The surface of a bacterial ATPase as seen by a nanobody

The target is an ATPase from Eubacteriales, shown here as a chain that may be only one domain of the protein. The nanobody covers a surface built mostly from helices, with a strand and a loop at its edge. One part is basic, with Lys5, Arg6, Lys17 and Arg24. Between and beside these charges lie nonpolar and aromatic residues: Ile18, Val25, Leu29, Ile62, Tyr82 and Phe85.

Target sequence: MKVRKRDGSLQSFDIDKIKLTLERVSDSLNMPFTGSDLRILTKVIEEEVLKTSKEVIDSGEIHKIVVDTLVKFNFKQIAEAYDNFK

In the starting design, CDR3 supplies acidic residues that face the basic part, while CDR1 and CDR2 lie mainly over target Ser28, Leu29 and Phe85. Each mutant is built on the working design, the best found so far. Structures and outcomes alike are computed; no experiment has tested them.

Starting nanobody: QVQLQESGGGLVQPGGSLRLSCAASGSSARIFLMGWYRQAPGKQREQVATIAFIGITKYADSVKGRFTISRDNAKNTVYLQMNSLKPEDTAVYYCNADWFEDDYDLEESWGQGTQVTVSS

Predicted structure:
């Protein structure tokens, strides 16, 4: 699966980029995830991305999946901070 | 891209003060975290202070009460006010920014570093 970036370029989908982003955003807010919460969030996000069955997914669609997953798991402040940079 | 330019390093006596500046350019509106790290010879780079876009600050224990990080949004500039400097504060100080290059992933930018030397 490839990700279409905002500038039109393509890169391989990499769940570790999302994991790193979640870690750094939550840490910056003094709201660090537990290890188990981070594992669950990244697993759910990866499953939702792969469930689209797309050869190419827009990065904006991944952003929405991340935000929706954070809200679903009641990480609303982190979701708001992440969503500010769409 | 985000580019960072540090300034304000130098030589100072113990107990003295310095103010470091880090000016951000390029995609600076996409920065969610800026901060200062330092590396002394033979040591690992360590976090000194960070400031989030919402204003939350963090400090290493070794600098709490002596160092203050602040931000001037109009200038896209972050400052590190360093008071009561000690020889142990001698290091190269690096500005760092975490920023959203795209909708879902994060990039990191580093300055080239500025030397701070605390010596009598």
């Amino acid at each position: 699966m490839k990700v279409r970036k905002r500038d039109g370029s393509l890169q391989s989908f990499d769940i570790d980029k999302i994991k790193l982003t979640l870690e750094r955003v939550s840490d910056s807010l003094n709201m660090p995830f537990t290890g188990s919460d981070l594992r669950i969030l990244t697993k759910v996000i990866e499953e939702e991305v792969l469930k689209t069955s797309k050869e190419v997914i827009d990065s904006g669609e991944i952003h929405k999946i991340v935000v929706d997953t954070l809200v679903k798991f009641n990480f609303k402040q982190i979701a708001e901070a992440y969503d500010n940079f769409k | 891209q985000v580019q960072l330019q540090e300034s304000g390093g130098g030589l100072v006596q113990p107990g003295g003060s310095l103010r470091l500046s880090c000016a951000a350019s390029g995609s600076s509106a996409r920065i969610f975290l800026m901060g200062w790290y330092r590396q002394a010879p033979g040591k690992q780079r360590e976090q000194v202070a960070t400031i989030a876009f919402i204003g939350i600050t963090k400090y290493a224990d070794s600098v709490k009460g002596r160092f203050t990080i602040s931000r001037d949004n109009a200038k896209n500039t972050v400052y590190l006010q360093m008071n009561s400097l000690k020889p142990e504060d001698t290091a190269v100080y690096y500005c760092n920014a975490d920023w959203f290059e795209d909708d879902y992933d994060l990039e990191e930018s580093w300055g080239q570093g500025t030397q701070v030397t605390v010596s009598s």

The first mutant carries two mutations, Phe53→His in CDR2 and Asp105→Leu in CDR3. It is expected to be a stronger binder and becomes the working design. Phe53 packs against target Asn84 and Phe85, and His53 keeps only Phe85. Asp105 forms salt bridges with target Lys5 and Lys17; Leu105 gives these up and rests on Lys17 and Ile18. A nonpolar side chain probably suits Ile18 better, though the pair is not separated here.

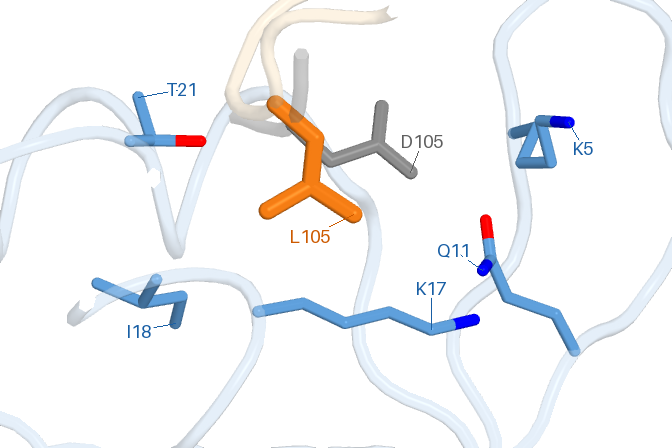
Asp105→Leu near target Lys17 and Ile18, with the old side chain in gray, the new one in orange and the target's residues in blue. The close-ups each come from a single predicted structure, whose polar contacts are dashed; some don't hold up in repeat predictions, and the text doesn't count them.

The next mutation is Tyr104→Ser, in CDR3. Predicted affinity is essentially unchanged, and the working design stays as it was. Tyr104 touches target Val3, Ile18, Ser59 and Ile62 and hydrogen-bonds to Gln11. Ser104 retains only Ile62 and the hydrogen bond from its own backbone to Tyr82. So large a loss of contact would suggest weaker binding, and the contacts do not explain why none is predicted.

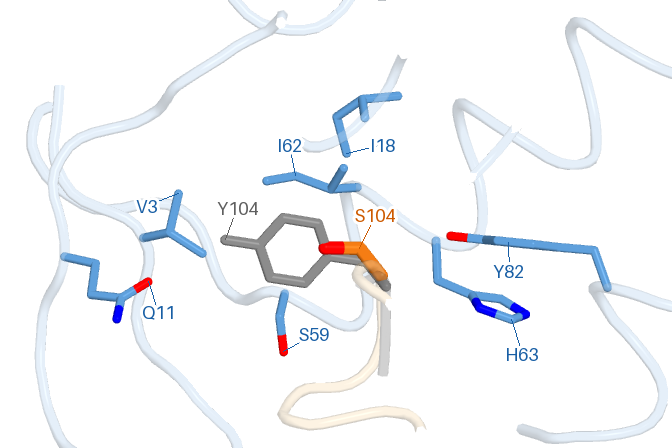
Tyr104→Ser among target Val3, Gln11, Ile18, Ser59 and Ile62.

Leu106→Pro, also in CDR3, is predicted to weaken binding greatly, and it is dropped. Leu106 packs against target Thr21 and Arg24, and its backbone hydrogen-bonds to Thr21. Pro106 cannot be placed reliably in the model. Proline's ring restricts the backbone, which may disturb the loop at a point where the backbone itself takes part in binding.

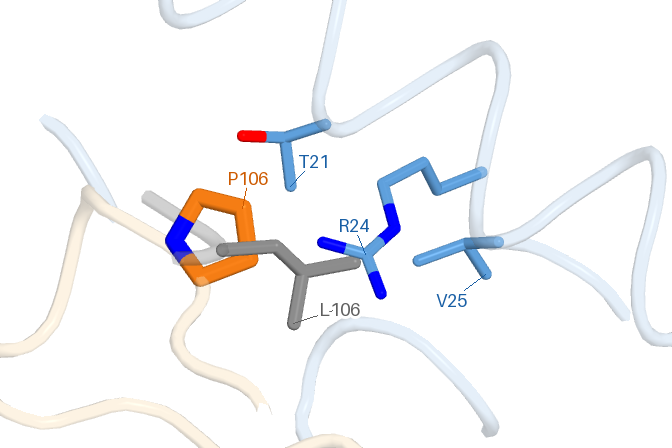
Leu106→Pro near target Thr21 and Arg24.

Another mutant combines Asp102→Tyr and Leu105→Trp, both in CDR3. It is expected to be a weaker binder, so neither mutation is kept. Asp102 hydrogen-bonds to target Ser59 and to the backbone of Arg6; Tyr102 lies on Lys5 and Gln11 instead. Trp105 stays on Lys17 but exchanges Ile18 for Gln11. Losing an acidic group beside basic residues may contribute, but the two changes cannot be told apart.

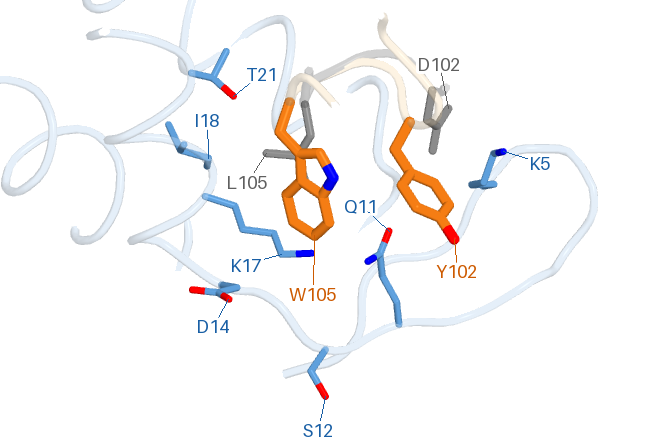
Asp102→Tyr and Leu105→Trp around target Lys5, Gln11, Lys17 and Ile18.

In CDR2, the mutation Ala52→Val is predicted to strengthen binding, and it is carried forward. Ala52 has no steady contact with the target in the working design, whereas Val52 packs against target Ser28 and Leu29. The likely gain is a little more nonpolar surface set against Leu29.

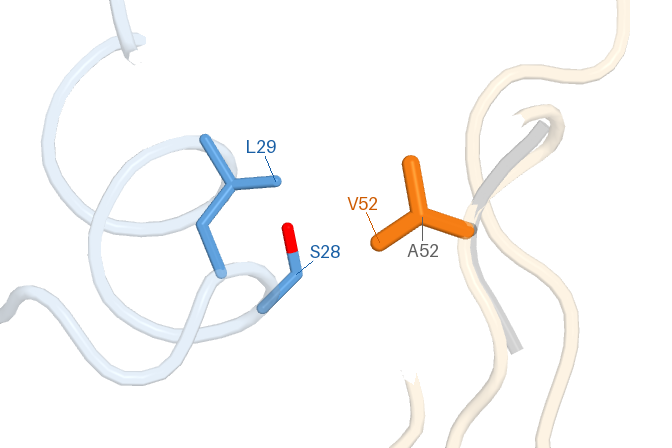
Ala52→Val beside target Ser28 and Leu29.

Val52→Asp is then combined with Asp98→Asn in CDR3. Predicted affinity decreases sharply, and the working design is unchanged. Asp52 hardly meets Ser28 and Leu29 of the target. Asn98 still hydrogen-bonds to target Arg24 and packs on it, but the salt bridge made by Asp98 is gone. A charged group facing Leu29 and a lost ion pair are both plausible causes, and the mutant does not say which matters more.

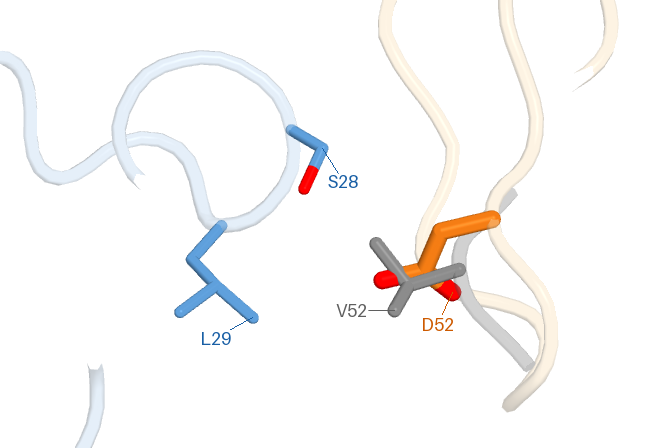
Val52→Asp beside target Ser28 and Leu29.

Two glutamines come next, Val52→Gln and Leu106→Gln. The mutant is expected to be a far weaker binder and is set aside. On paper little is lost at either site: Gln52 still packs on target Ser28 and Leu29 and adds a hydrogen bond to Ser28, while Gln106 keeps its backbone hydrogen bond to Thr21. Elsewhere, binder Lys58 loses its hydrogen bond to the backbone of target Asp27. Perhaps polar amides are a poor exchange for nonpolar side chains here, but the contacts do not account for so large a drop.

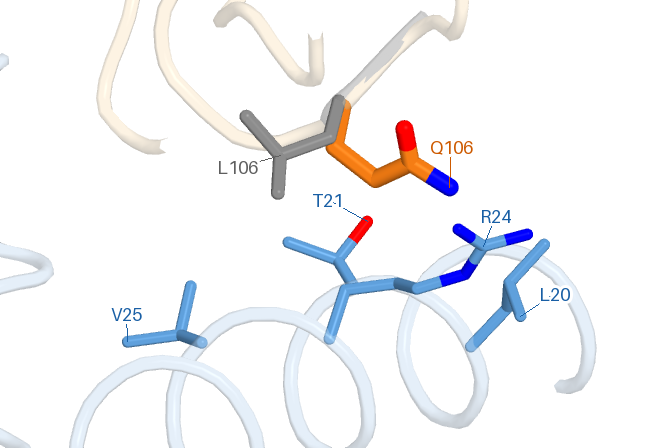
Leu106→Gln near target Thr21 and Arg24.

Asp98→Tyr and Glu108→Tyr replace two acids in CDR3 at once. No real change in affinity is predicted, and neither mutation is adopted. Both acids form salt bridges with target Arg24. Tyr98 hydrogen-bonds to Arg24 and packs on it, whereas Tyr108 has no steady contact with the target. The new contacts of Tyr98 may offset the lost charge pairing.

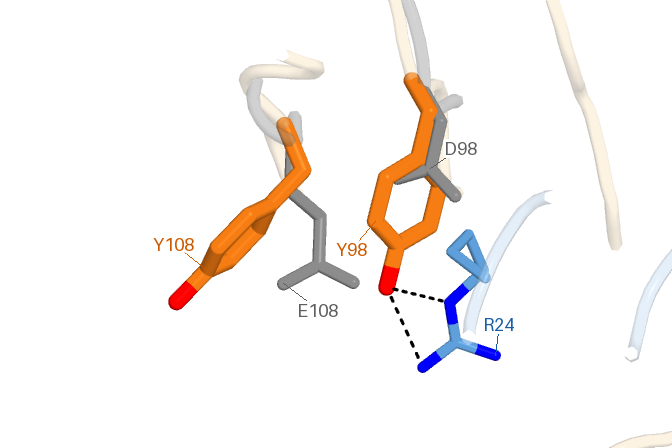
Asp98→Tyr and Glu108→Tyr around target Arg24.

With Leu105→Asp, the acid of the starting design returns to position 105, alone this time. Binding is predicted to weaken greatly, and Leu105 stays. Leu105 packs against target Lys17 and Ile18; Asp105 keeps Lys17 but leaves Ile18. A charged side chain is probably a poor neighbor for Ile18, even with a lysine close by.

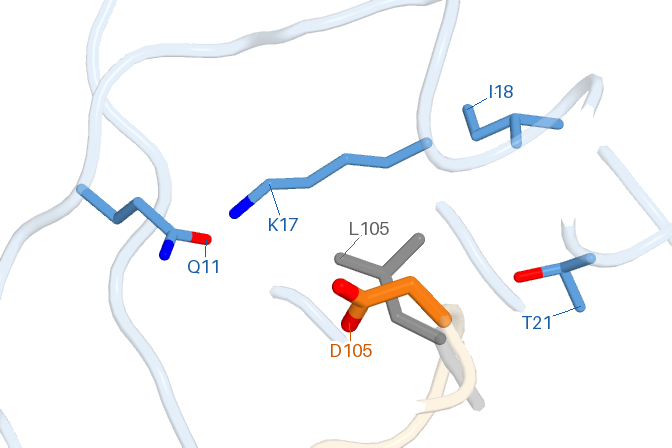
Leu105→Asp near target Lys17 and Ile18.

Tyr104→Met is predicted to give a weaker binder, and Tyr104 remains. The methionine still packs on target Val3, Ser59 and Ile62, but contact with Ile18 and His63 is lost, as is the hydrogen bond to Gln11. Methionine has no hydroxyl group to replace that bond. This can only be part of the story, since Ser104 loses the same bond with no predicted penalty.

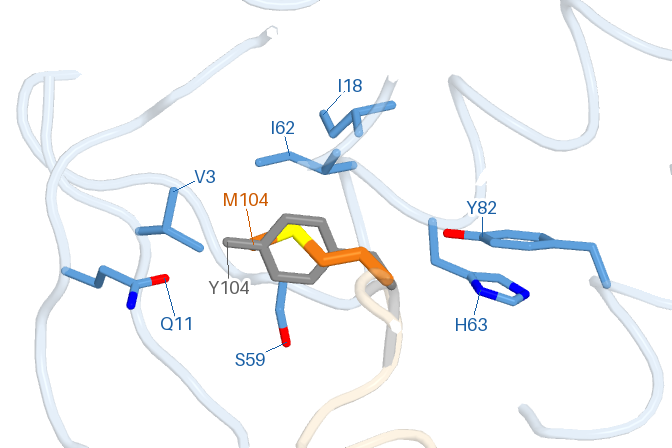
Tyr104→Met among target Val3, Gln11, Ile18, Ile62 and His63.

The CDR1 mutation Leu33→Trp also lowers predicted affinity, and it is not kept. Leu33 packs against target Ser28, while Trp33 makes only marginal contact with it. Binder Ile56 also loses its packing on target Leu29. The bulk of tryptophan may simply be too great for this spot.

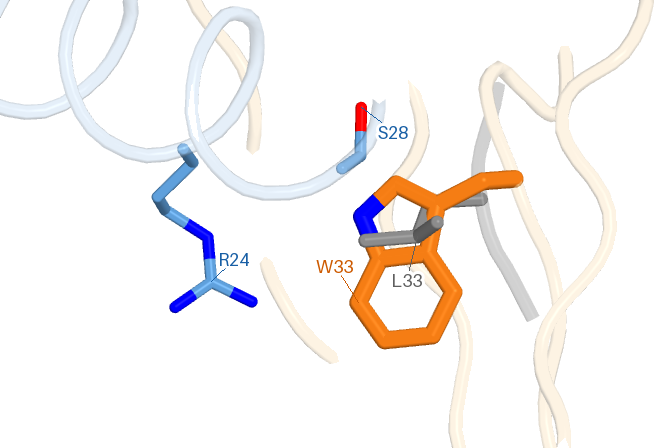
Leu33→Trp near target Arg24 and Ser28.

Tryptophan is tried in CDR2 as well, as Ile56→Trp. The mutant is expected to be a weaker binder, so Ile56 is retained. Trp56 keeps the packing on target Leu29 and extends it to Met31, yet the neighboring Thr57 of the binder loses its backbone hydrogen bond to target Asn30. The larger side chain may disturb its surroundings more than its added contact repays.

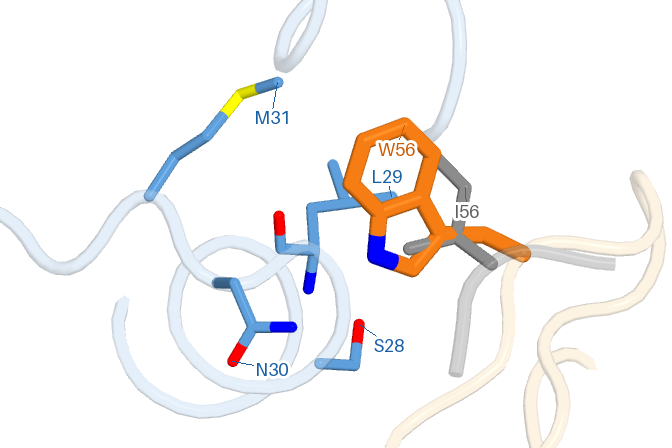
Ile56→Trp near target Leu29, Asn30 and Met31.

Leu33→Pro in CDR1 is paired with Glu108→Gly in CDR3. Predicted affinity falls steeply, and both mutations are discarded. Pro33 has little contact with target Ser28, and Gly108 cannot form the salt bridge that Glu108 makes with target Arg24. Glycine has no side chain to carry a charge, but the share of each mutation in the loss is unknown.

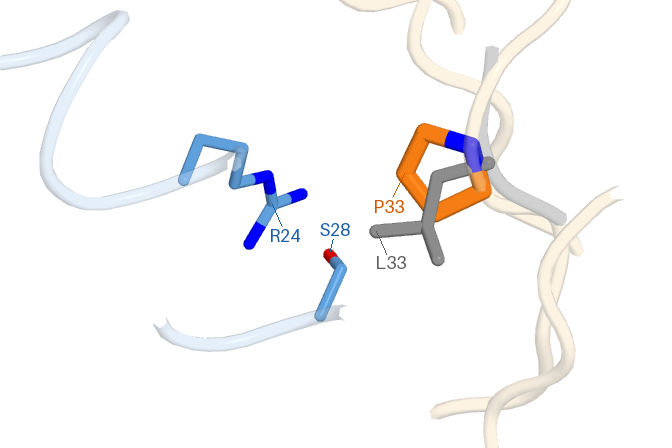
Leu33→Pro near target Arg24 and Ser28.

The next mutant has Ile56→Val in CDR2 and Trp99→Tyr in CDR3. It is predicted to bind more strongly and becomes the new working design. Val56 packs on target Leu29 just as Ile56 does, and neither Trp99 nor Tyr99 has a steady contact with the target. Binder Asp102 even loses its hydrogen bonds to Ser59 and to the backbone of Arg6. The contacts therefore do not explain the gain, and it cannot be assigned to either mutation.

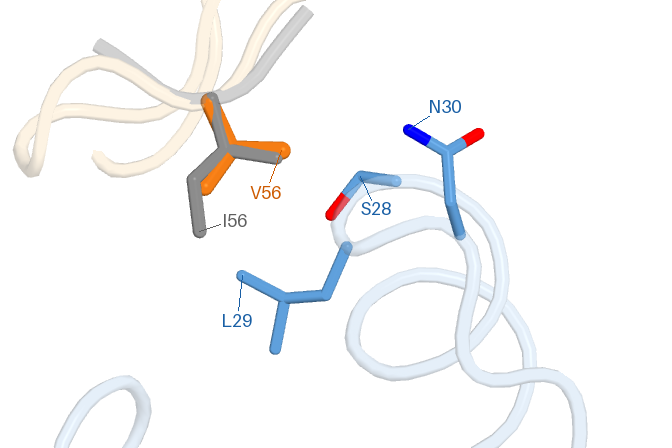
Ile56→Val beside target Leu29.

Ala29→Gly, in CDR1, leaves predicted affinity about where it was, and the working design keeps Ala29. Neither residue has a steady contact with the target, which fits the absence of an effect.

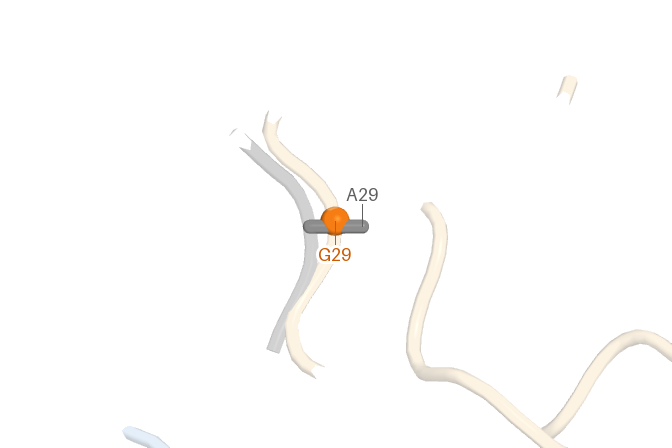
Ala29→Gly, at a position with no target residue close by.

Ile54→Met in CDR2 and Leu105→Phe in CDR3 are tested together. The result is a weaker predicted binder, and neither is carried forward. Met54 packs on target Ala81, where Ile54 has only faint contacts. Phe105 keeps Lys17 but loses Ile18, and binder Asp103 loses its hydrogen bonds to Ser59 and to the backbone of Gly60. The larger ring may fit less well beside Ile18, though Met54 could also play a part.

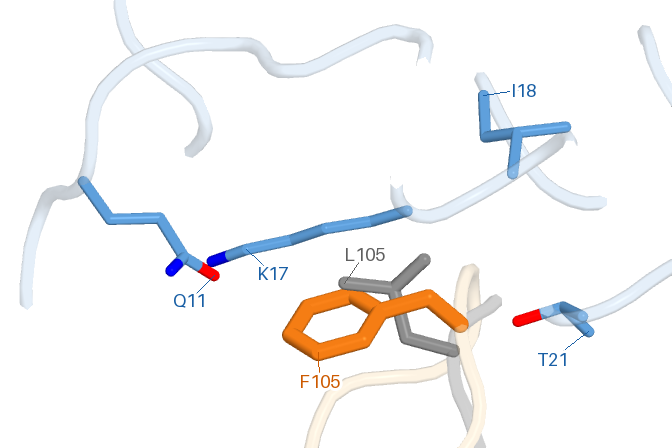
Leu105→Phe near target Lys17 and Ile18.

Val52→Tyr is combined with Leu105→Ile. Binding is predicted to be much weaker, and the working design stands. Ile105 keeps both of leucine's partners, target Lys17 and Ile18. Tyr52 packs on Asp27 and Ser28 but no longer on Leu29. Suspicion falls on the bulkier, more polar Tyr52, although the pair is never separated.

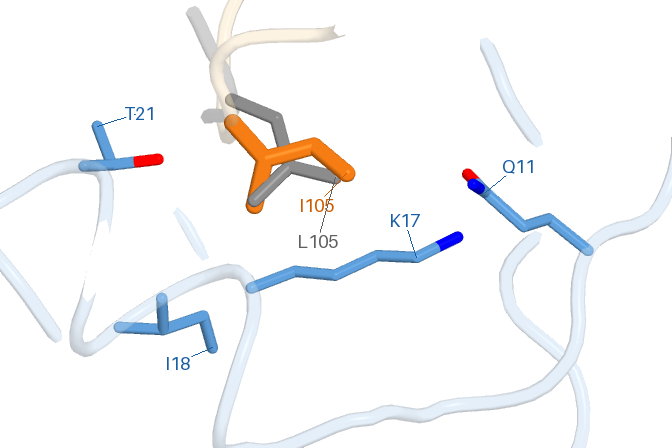
Leu105→Ile near target Lys17 and Ile18.

Leu33→Ile joins Leu105→Ser in another double mutant. It is expected to bind less well, and both positions remain leucine. Ile33 holds on to target Ser28 and gains Arg24, while Ser105 keeps Lys17 and loses Ile18. The small, polar serine offers little to Ile18, which may be the weak point.

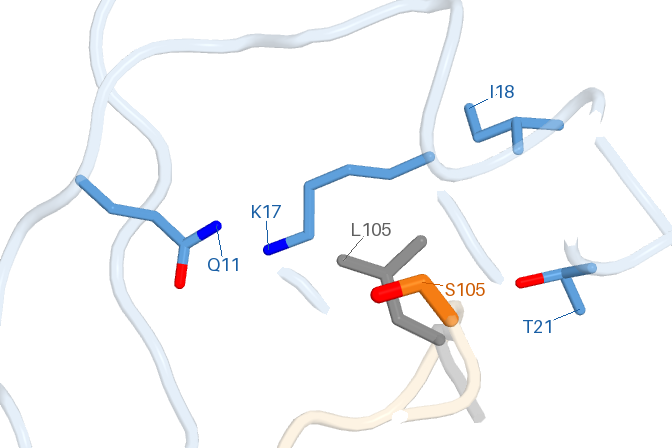
Leu105→Ser near target Lys17 and Ile18.

Val56→Arg, in CDR2, is predicted to weaken binding, and Val56 is kept. Arg56 still packs on target Leu29 and its side chain adds a hydrogen bond to the backbone there, but binder Thr57 loses its backbone hydrogen bond to Asn30. A large charged group is probably ill suited to a place beside Leu29.

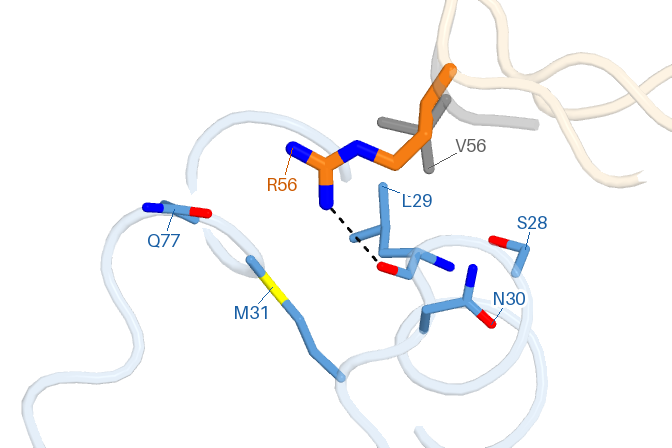
Val56→Arg near target Leu29 and Asn30.

The best design overall is therefore the mutant that introduced Val56 and Tyr99. It differs from the start by Ala52→Val, Phe53→His, Ile56→Val, Trp99→Tyr and Asp105→Leu, and it is predicted to be a far stronger binder than the starting design.

Final nanobody: QVQLQESGGGLVQPGGSLRLSCAASGSSARIFLMGWYRQAPGKQREQVATIVHIGVTKYADSVKGRFTISRDNAKNTVYLQMNSLKPEDTAVYYCNADYFEDDYLLEESWGQGTQVTVSS

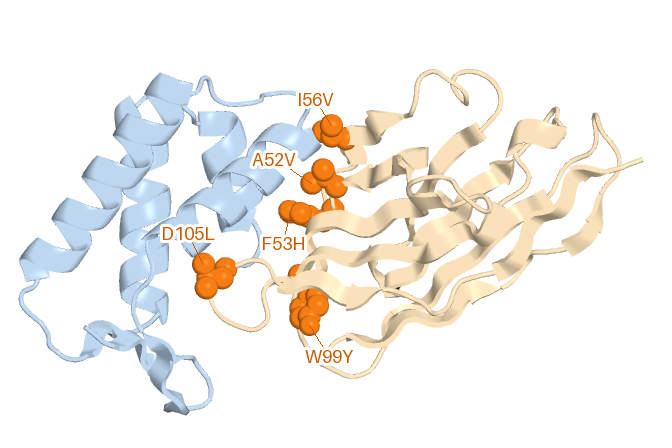
The whole final complex, with the target in pale blue, the nanobody in pale orange and the mutated side chains as orange spheres.

Taken together, the predictions favor a binder that respects both characters of this surface. Over target Ser28 and Leu29, they favor compact nonpolar side chains: valine at position 52, valine at 56 and leucine at 33. Tryptophan at 33 or 56 and arginine at 56 are each predicted to be harmful alone. Asp, Gln and Tyr at 52 appear only in weaker double mutants, so the case against them is less certain.

Beside target Lys17 and Ile18, position 105 favors leucine. Aspartate is clearly disfavored there, despite the nearby lysine; Trp, Phe, Ile and Ser were tested only with other mutations. At position 106, leucine is the safe choice and proline is to be avoided.

The acids of CDR3 suit the basic part of the target. Asp103 pairs with Arg6, and Asp98 with Arg24, though the double tyrosine mutant suggests that acids facing Arg24 are not indispensable. Tyr104 is favored over methionine, but serine does about as well in the predictions, so its many contacts should not be read as proof of importance. That caution applies widely: on this target, an added contact does not by itself forecast a stronger binder.